# Designing a minibinder against a rubredoxin-like protein

A tryptophan at the very end of the chain marks the binding site on this target, a rubredoxin-like domain-containing protein from the Terrabacteria group. The rest of the site is mostly helical, with some strand and loop residues. All structures and binding outcomes described here are computed predictions, and none comes from an experiment.

Target sequence: MIWKCTVCGYMHQGDELLQKCPKCGAPAEKFTLLSEEDAKKVISSERTNDIHMELAALSMKIIALCEEGIELNLDPPCVALFKNAKEEARIIKQRSKAEIAGHIGKGKW

Starting binder, 86 residues: GAAEREAAQRALIERFAYGVRALLDLDDDDALPGESPAARRRRQRRLLAELMEAYENFYLRKGYSPAAIRLFERLFGELERAIDNQ

A model of the two together, with the target as the first chain:
């Protein structure tokens, strides 16, 4: 079950009702129970959202390595690879950003 | 144990703050066509505020330690300053 604070929007997952909201301090009577449908959106999206964040973080590491490799400038084939890999990682990052933005707007968080 | 759980919580918070930095385009090749610097900062602040609320709710829901929550607050505060200092 997911309980939502009607004052600040904090969501608590569990069968027990909190004595007060840990975010805003509102009392227990300010919580409302989400529908089964809305609760499923929140729970089922958690791992996918985490994966998108991990992909964004890993993509930035790839970009940083590629930038270092370009600066080292050992030879044209290496530099060409690093430039291509940097752009591929940037695309992955931007696609995950788009998914996260859409999920926030659709109650998938 | 408890020490291992705390370390895992902090590591996850650090990885996700780095991911959020990426999503804000703070190291940026990804400006929107025709977007002014002020409009860009507004877009970034709006996204950061949404992600801060989502992650605060997530960490509290999962029972993260007070120390982990303070780390989250510090790292996201650094992101706010990074937007301002572009």
């Amino acid at each position: 079950m997911i309980w939502k604070c009607t004052v600040c929007g904090y969501m608590h997952q569990g069968d027990e009702l909190l004595q007060k909201c840990p975010k805003c301090g509102a009392p227990a009577e300010k919580f409302t129970l989400l529908s089964e449908e809305d609760a499923k959106k929140v729970i089922s999206s958690e791992r996918t959202n985490d994966i998108h964040m991990e992909l964004a973080a890993l993509s930035m590491k790839i970009i940083a390595l590629c930038e270092e490799g370009i600066e080292l400038n050992l030879d044209p084939p290496c530099v060409a690879l690093f430039k291509n890999a940097k752009e591929e990682a940037r695309i992955i990052k931007q696609r995950s950003k788009a998914e996260i933005a859409g999920h926030i707007g659709k109650g998938k968080w | 144990g408890a020490a291992e759980r705390e370390a895992a919580q902090r590591a996850l918070i650090e990885r996700f703050a780095y991911g959020v930095r990426a999503l804000l385009d703070l190291d940026d090749d990804d400006a929107l066509p025709g977007e002014s610097p002020a409009a860009r900062r507004r877009r970034q602040r709006r996204l950061l505020a949404e992600l801060m609320e989502a992650y605060e709710n997530f960490y509290l829901r999962k029972g993260y330690s007070p120390a982990a929550i303070r780390l989250f607050e510090r790292l996201f505060g650094e992101l706010e300053r990074a937007i301002d200092n572009q």

Each step makes one or more replacements in the working design, the best-ranked variant so far. Replacements carry forward only where stated.

## The first helix and the following loop

How does F16R affect binding strength? Predicted strength increases greatly, and this variant becomes the working design. Binder Phe16 lies against target Asp50, Met53 and Glu54, whereas Arg16 forms a salt bridge with that aspartate. A positive side chain probably suits this acidic patch better than an aromatic ring does.

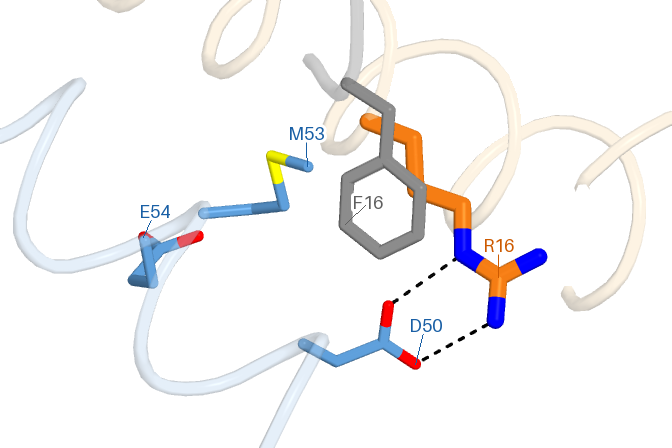
F16R is shown with the old side chain in gray, the new one in orange, and target Asp50, Met53 and Glu54 in blue. Dashes in these pictures mark polar contacts in a single prediction; the text goes by what most predictions agree on, which may be fewer bonds.

Is D25G worth pursuing? Not for binding, which is predicted to stay about the same. Binder Asp25 forms salt bridges with target Lys93 and Lys97 and a hydrogen bond with Gln94, while glycine only grazes Lys93. New backbone hydrogen bonds from binder Ala22 and Leu23 to those lysines may compensate.

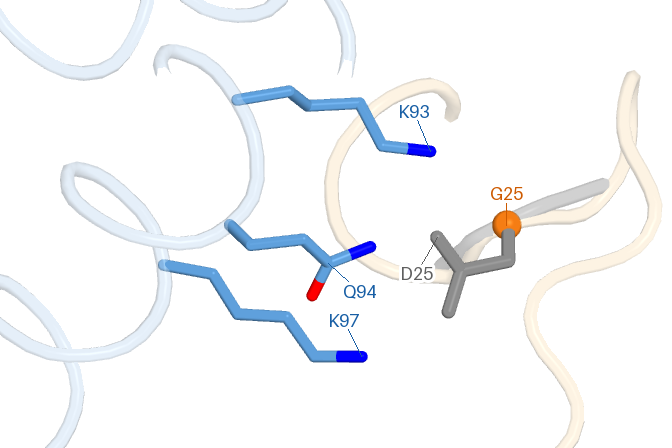
D25G appears beside target Lys93, Gln94 and Lys97.

Should G19F/F58D/L60Y count as a gain-of-binding variant? No, it loses heavily in predicted binding. Binder Phe19 presses against target Met53, Glu54 and Ala57, where glycine makes little contact, and Tyr60 keeps leucine's contact with target Tyr10. Binder Asp58 replaces a ring beside target Glu46 with a like charge. Crowding and repulsion are both plausible, but their effects cannot be separated.

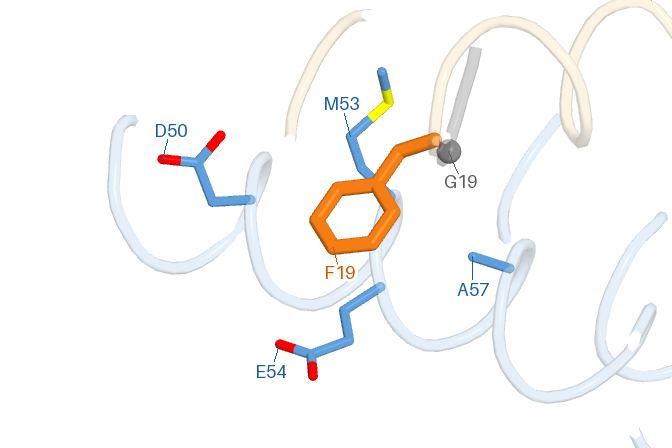
G19F is shown with target Asp50, Met53, Glu54 and Ala57.

Should we worry that L12N might wreck binding? No, it is predicted to enhance it, and it joins the working design. Binder Leu12 only brushes target Asp50, and Asn12 has no lasting target contact. The benefit may be indirect, since binder Arg15 gains a salt bridge to target Asp50 and settles against Glu54.

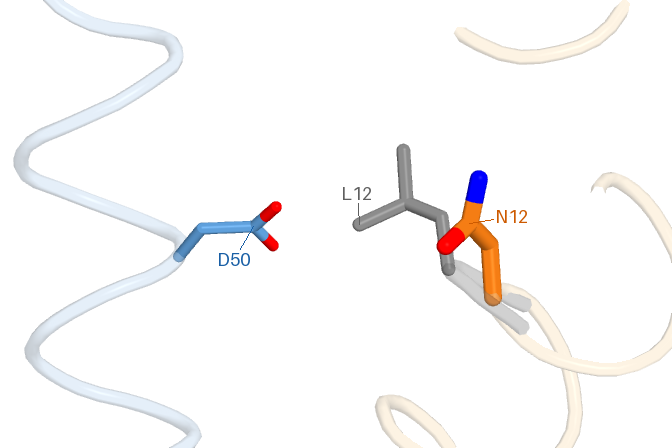
L12N is drawn with target Asp50.

What is the expected outcome of D25G now that Asn12 is present? Binding is probably unchanged. Binder position 25 again gives up its bonds to target Lys93, Gln94 and Lys97. This time binder Asp30 pairs with Lys97, suggesting that the acidic loop has substitutes available.

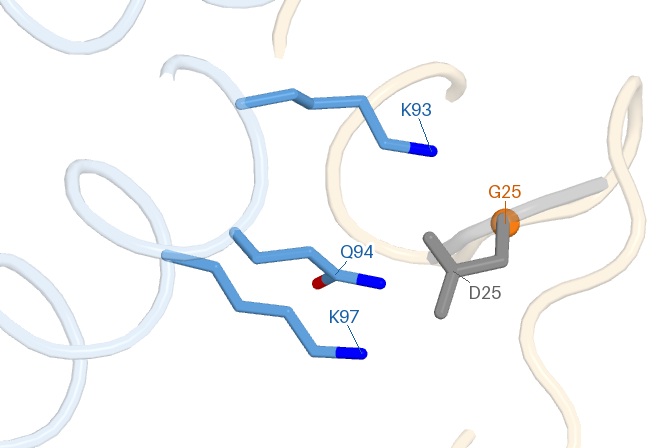
D25G is shown near target Lys93, Gln94 and Lys97.

## The target's strand and helical face

What does L60R do to binding strength? Predicted strength decreases. Binder Leu60 touches target Tyr10 and Lys23, but arginine keeps only Tyr10, and binder Asn57 loses its hydrogen bond to Lys23. A positive charge may be unwelcome so near that lysine.

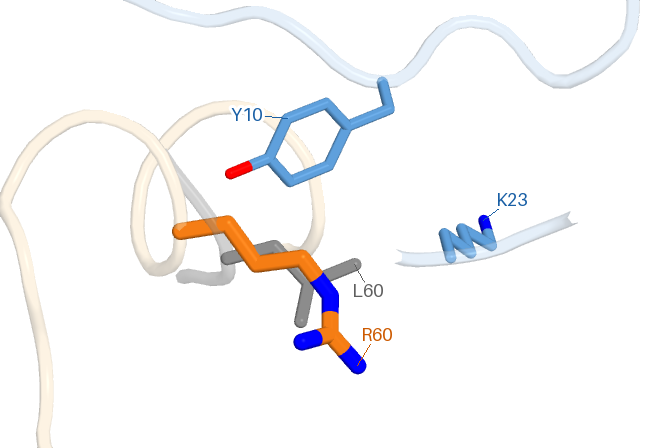
L60R appears with target Tyr10 and Lys23.

Is A22I/D29N/E50L worth pursuing? No, it is predicted to bind worse. Binder Ile22 reaches target Met60 and Lys93 as well as Ala56, while binder Leu23 loses Ala56. Binder Asn29 removes a like charge near target Glu67, and Leu50 stays against target Ile104. The bulkier isoleucine may displace its neighbor, although no replacement is tested alone.

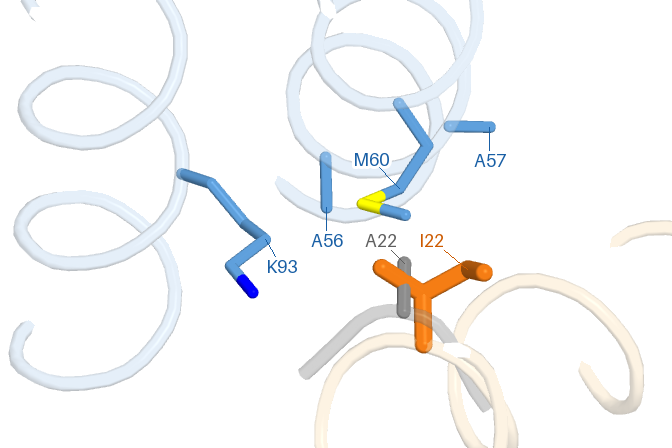
A22I is shown among target Ala56, Ala57, Met60 and Lys93.

Does L60I qualify as a gain-of-binding variant? No, its predicted effect is neutral. Like arginine, binder Ile60 keeps target Tyr10 and loses Lys23. Losing that contact therefore seems tolerable, which points to charge or the broken hydrogen bond as arginine's problem.

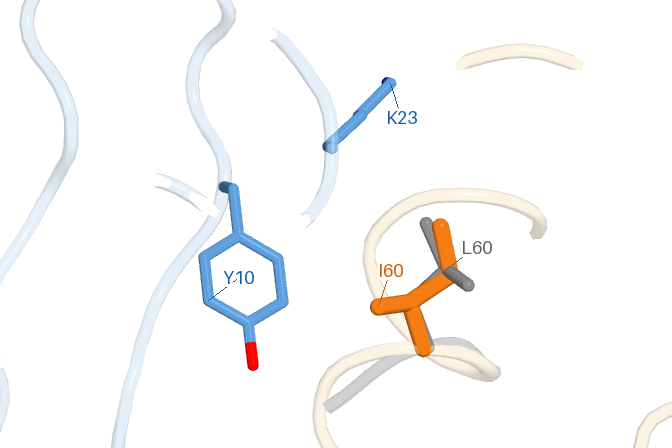
L60I is drawn beside target Tyr10 and Lys23.

Is there reason to fear that Y18N/D30E/E50D harms binding? No, predicted binding improves, and all three replacements enter the working design. Binder Asn18 retains little of tyrosine's contact with target Ala57, Glu30 lacks aspartate's salt bridge to target Arg90, and binder Asp50 still touches target Ile104. These contacts do not explain the gain, and no single replacement can take the credit.

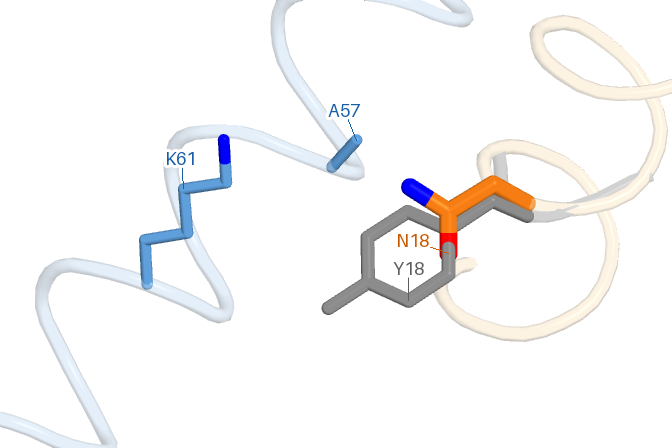
Y18N appears with target Ala57 and Lys61.

## Around target Met53 and Trp109

What outcome is expected from F58R? Binding probably diminishes. Binder Arg58 keeps phenylalanine's contact with target Glu46 and adds a salt bridge to target Asp50. However, binder Arg15 loses its bridge to target Glu54, and binder Ala54 loses its backbone hydrogen bond to target Trp109. Another arginine may disturb a patch that binder Arg16 already serves.

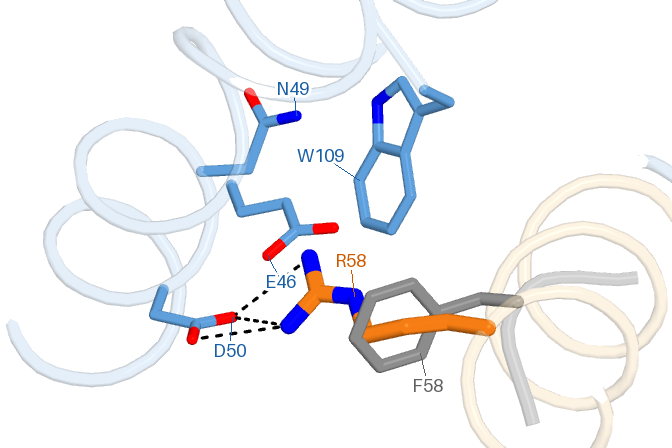
F58R is shown with target Glu46, Asn49, Asp50 and Trp109.

How does A54W change binding strength? Predicted strength falls sharply. Binder Ala54 nestles against target Trp109 and hydrogen-bonds to it through the backbone. The new ring touches target Ile104 and Trp109, but that bond disappears and binder Leu51 loses Ile104. The extra bulk probably holds the helix away from its seat.

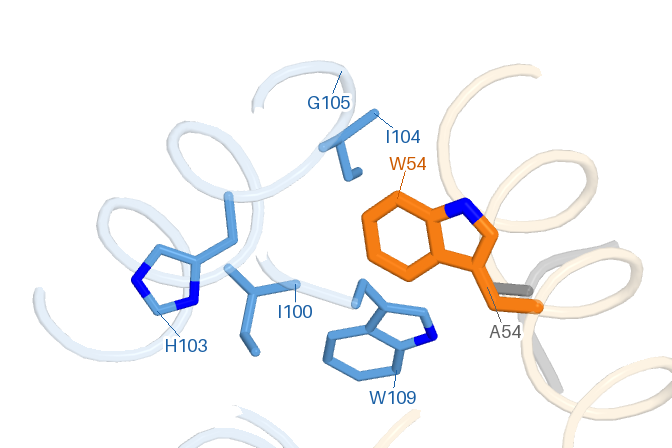
A54W appears among target Ile100, His103, Ile104 and Trp109.

Does Y55R merit pursuing? No, modelled binding is worse. Like tyrosine, binder Arg55 contacts target Met53 and Trp109, and it adds a salt bridge to target Asp50. Yet binder Val20 and Leu23 both lose Met53, so the ring may support the surrounding nonpolar contacts in a way arginine cannot.

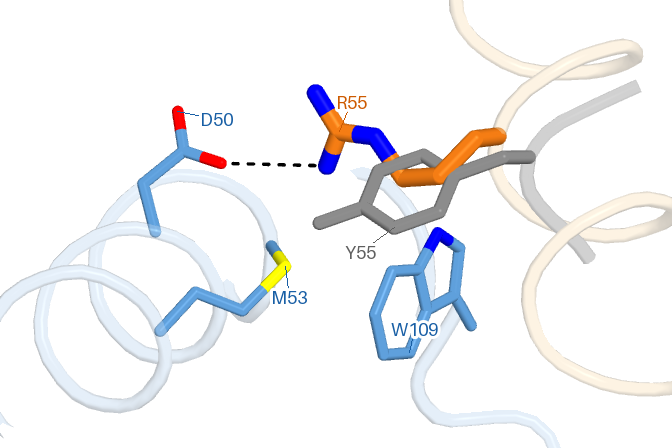
Y55R is drawn with target Asp50, Met53 and Trp109.

Should V20L be considered a gain-of-binding variant? No, the predicted loss is large. Both valine and leucine at binder position 20 touch target Met53, but with leucine, binder Ala54 loses its hydrogen bond to target Trp109. The longer side chain may shift a snug fit, though the contacts hardly explain so large a drop.

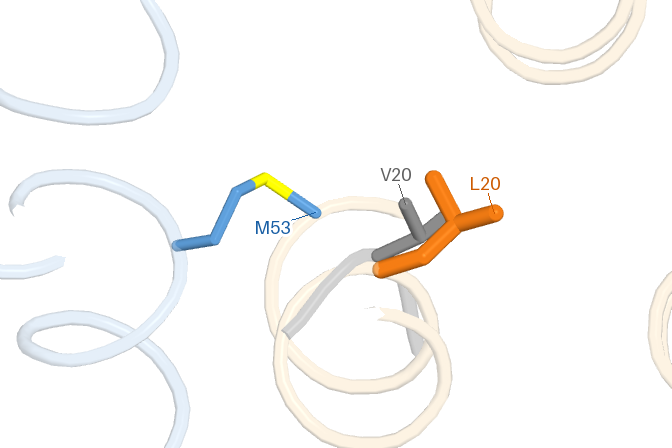
V20L is shown beside target Met53.

Should we be concerned about E56K? No, it seems to leave predicted binding alone. Binder Glu56 forms a salt bridge with target Lys23, whereas Lys56 finds no stable partner. The bridge may be worth little, as is common for those exposed to water, or a new one between binder Arg16 and target Glu46 may offset its loss.

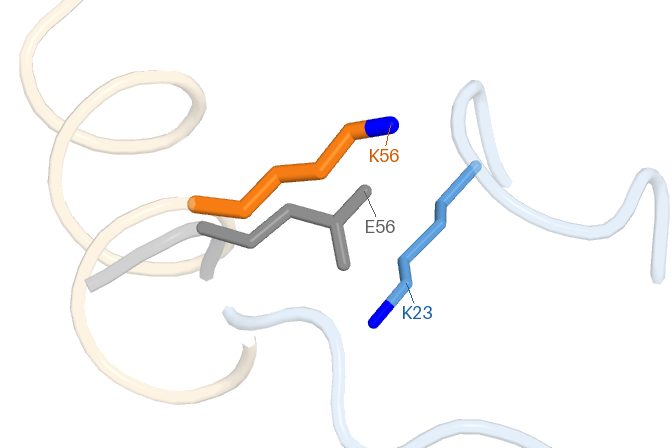
E56K appears with target Lys23.

What should we expect from R16E/V20L/L60F? Binding is probably much diminished. Binder Glu16 turns an attraction to target Asp50 into a repulsion, Leu20 scarcely reaches target Met53, and Phe60 keeps target Tyr10 but loses Lys23. The charge reversal looks unfavorable, but V20L is very costly alone, so the share due to R16E is unknown.

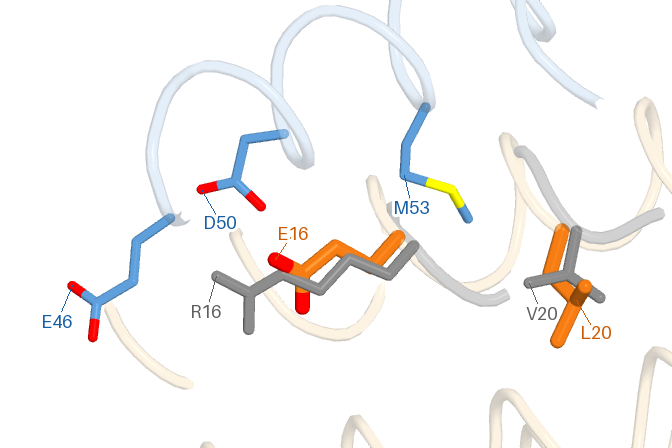
R16E and V20L are shown with target Glu46, Asp50 and Met53.

What is the impact of L23H? Computed binding strength decreases. Binder Leu23 sits among target Met53, Ala56, Lys97 and Ile100. Histidine keeps these neighbors, adds target Ser96 and hydrogen-bonds to the backbone of target His52, but the backbone bond to Lys97 is gone. This largely nonpolar pocket appears to prefer leucine to a polar ring.

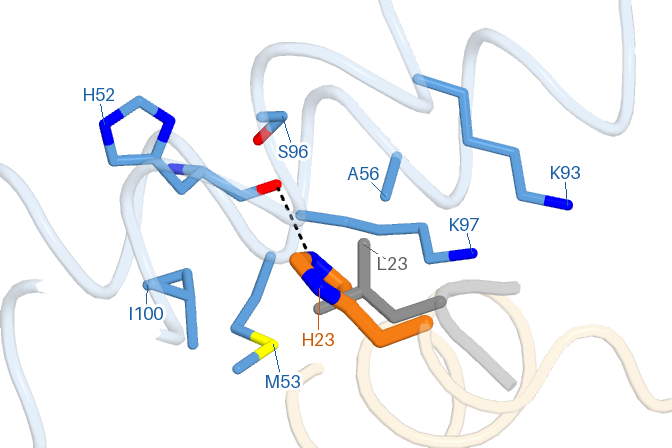
L23H is drawn among target His52, Met53, Ala56, Ser96, Lys97 and Ile100.

Is the binder's D50Y worth taking further? No, it is predicted to bind far worse. Tyrosine keeps aspartate's contact with target Ile104 and adds a hydrogen bond to its backbone. As with A54W, however, binder Leu51 loses Ile104 and binder Leu47 loses target Lys97. A large ring here probably displaces useful contacts along the helix.

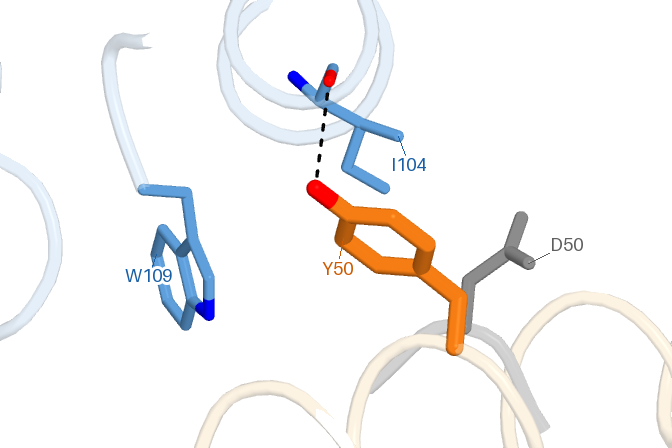
Binder D50Y appears beside target Ile104 and Trp109.

Is Y55L a gain-of-binding variant? No, it loses predicted binding. Binder Leu55 still meets target Met53 and Trp109, but binder Val20 loses Met53 and Arg15 loses target Glu54. Y55R shares both losses, suggesting that tyrosine's shape matters and hydrophobicity alone is insufficient.

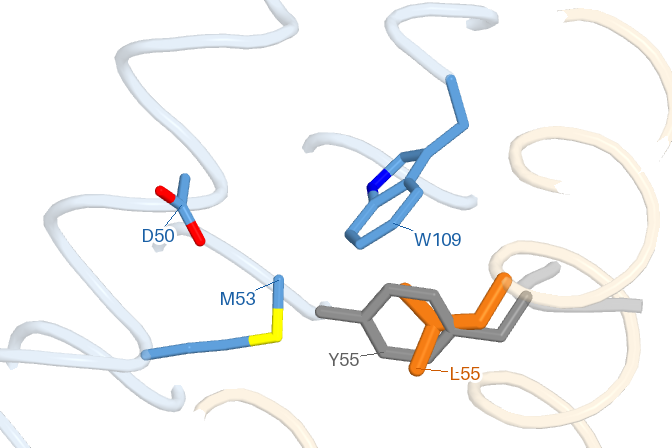
Y55L is shown with target Asp50, Met53 and Trp109.

## Beside target Tyr10 and Met11

Should we worry about A22N/L60S/R61I? Yes, binding is predicted to worsen greatly. Binder Asn22 adds target Met60 but loses alanine's backbone bond to target Lys93. Binder Ser60 trades contact with target Lys23 for a hydrogen bond to the backbone of target Met11, and Ile61 reaches target Ile2 and Gln13 as well as Met11. Hydrogen bonds lost elsewhere, to target Trp109 and Lys23, may outweigh these gains, but the responsible replacement is unclear.

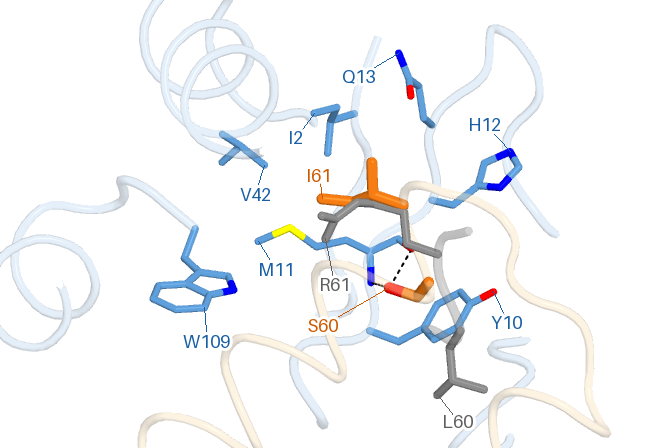
R61I and L60S appear with target Ile2, Tyr10, Met11 and Gln13.

## The whole interface

The best design of the series carries L12N/F16R/Y18N/D30E/E50D. Its interface is confidently modelled, and it is predicted to bind far better than the starting binder.

Final sequence: GAAEREAAQRANIERRANGVRALLDLDDDEALPGESPAARRRRQRRLLADLMEAYENFYLRKGYSPAAIRLFERLFGELERAIDNQ

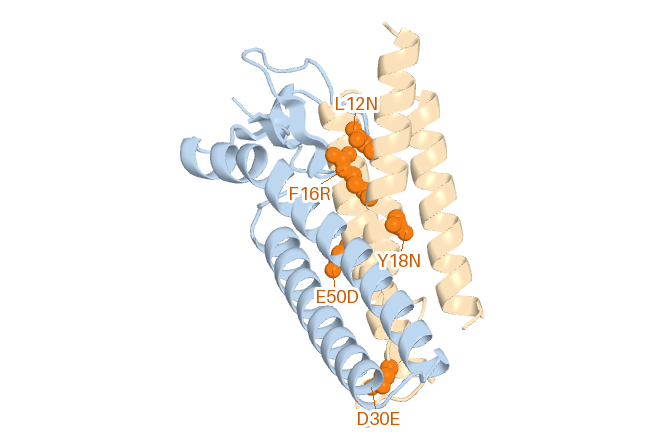
The final complex shows the target in pale blue and the binder in pale orange, with side chains that differ from the start as orange spheres.

## What this target wants from a binder

The predictions favor positive charge on the first helix, with binder Arg16 facing target Asp50 and Arg15 facing target Glu54. They also favor a closely fitted nonpolar center: binder Val20 against target Met53, Leu23 in the neighboring pocket, a small Ala54 against target Trp109, and an aromatic Tyr55 touching both Met53 and Trp109. A compact residue at binder position 50 appears to leave room for Leu51 to reach target Ile104.

The margins look more forgiving. The salt bridges of binder Asp25 and Glu56 can each be given up, and either leucine or isoleucine serves at binder position 60 against target Tyr10.

On the binder, the predictions argue against large rings at positions 50 and 54, leucine at 20, histidine at 23, and arginine at 55, 58 or 60. They favor preserving the fit around target Met53, Ile104 and Trp109 over adding a salt bridge or hydrogen bond that disturbs it.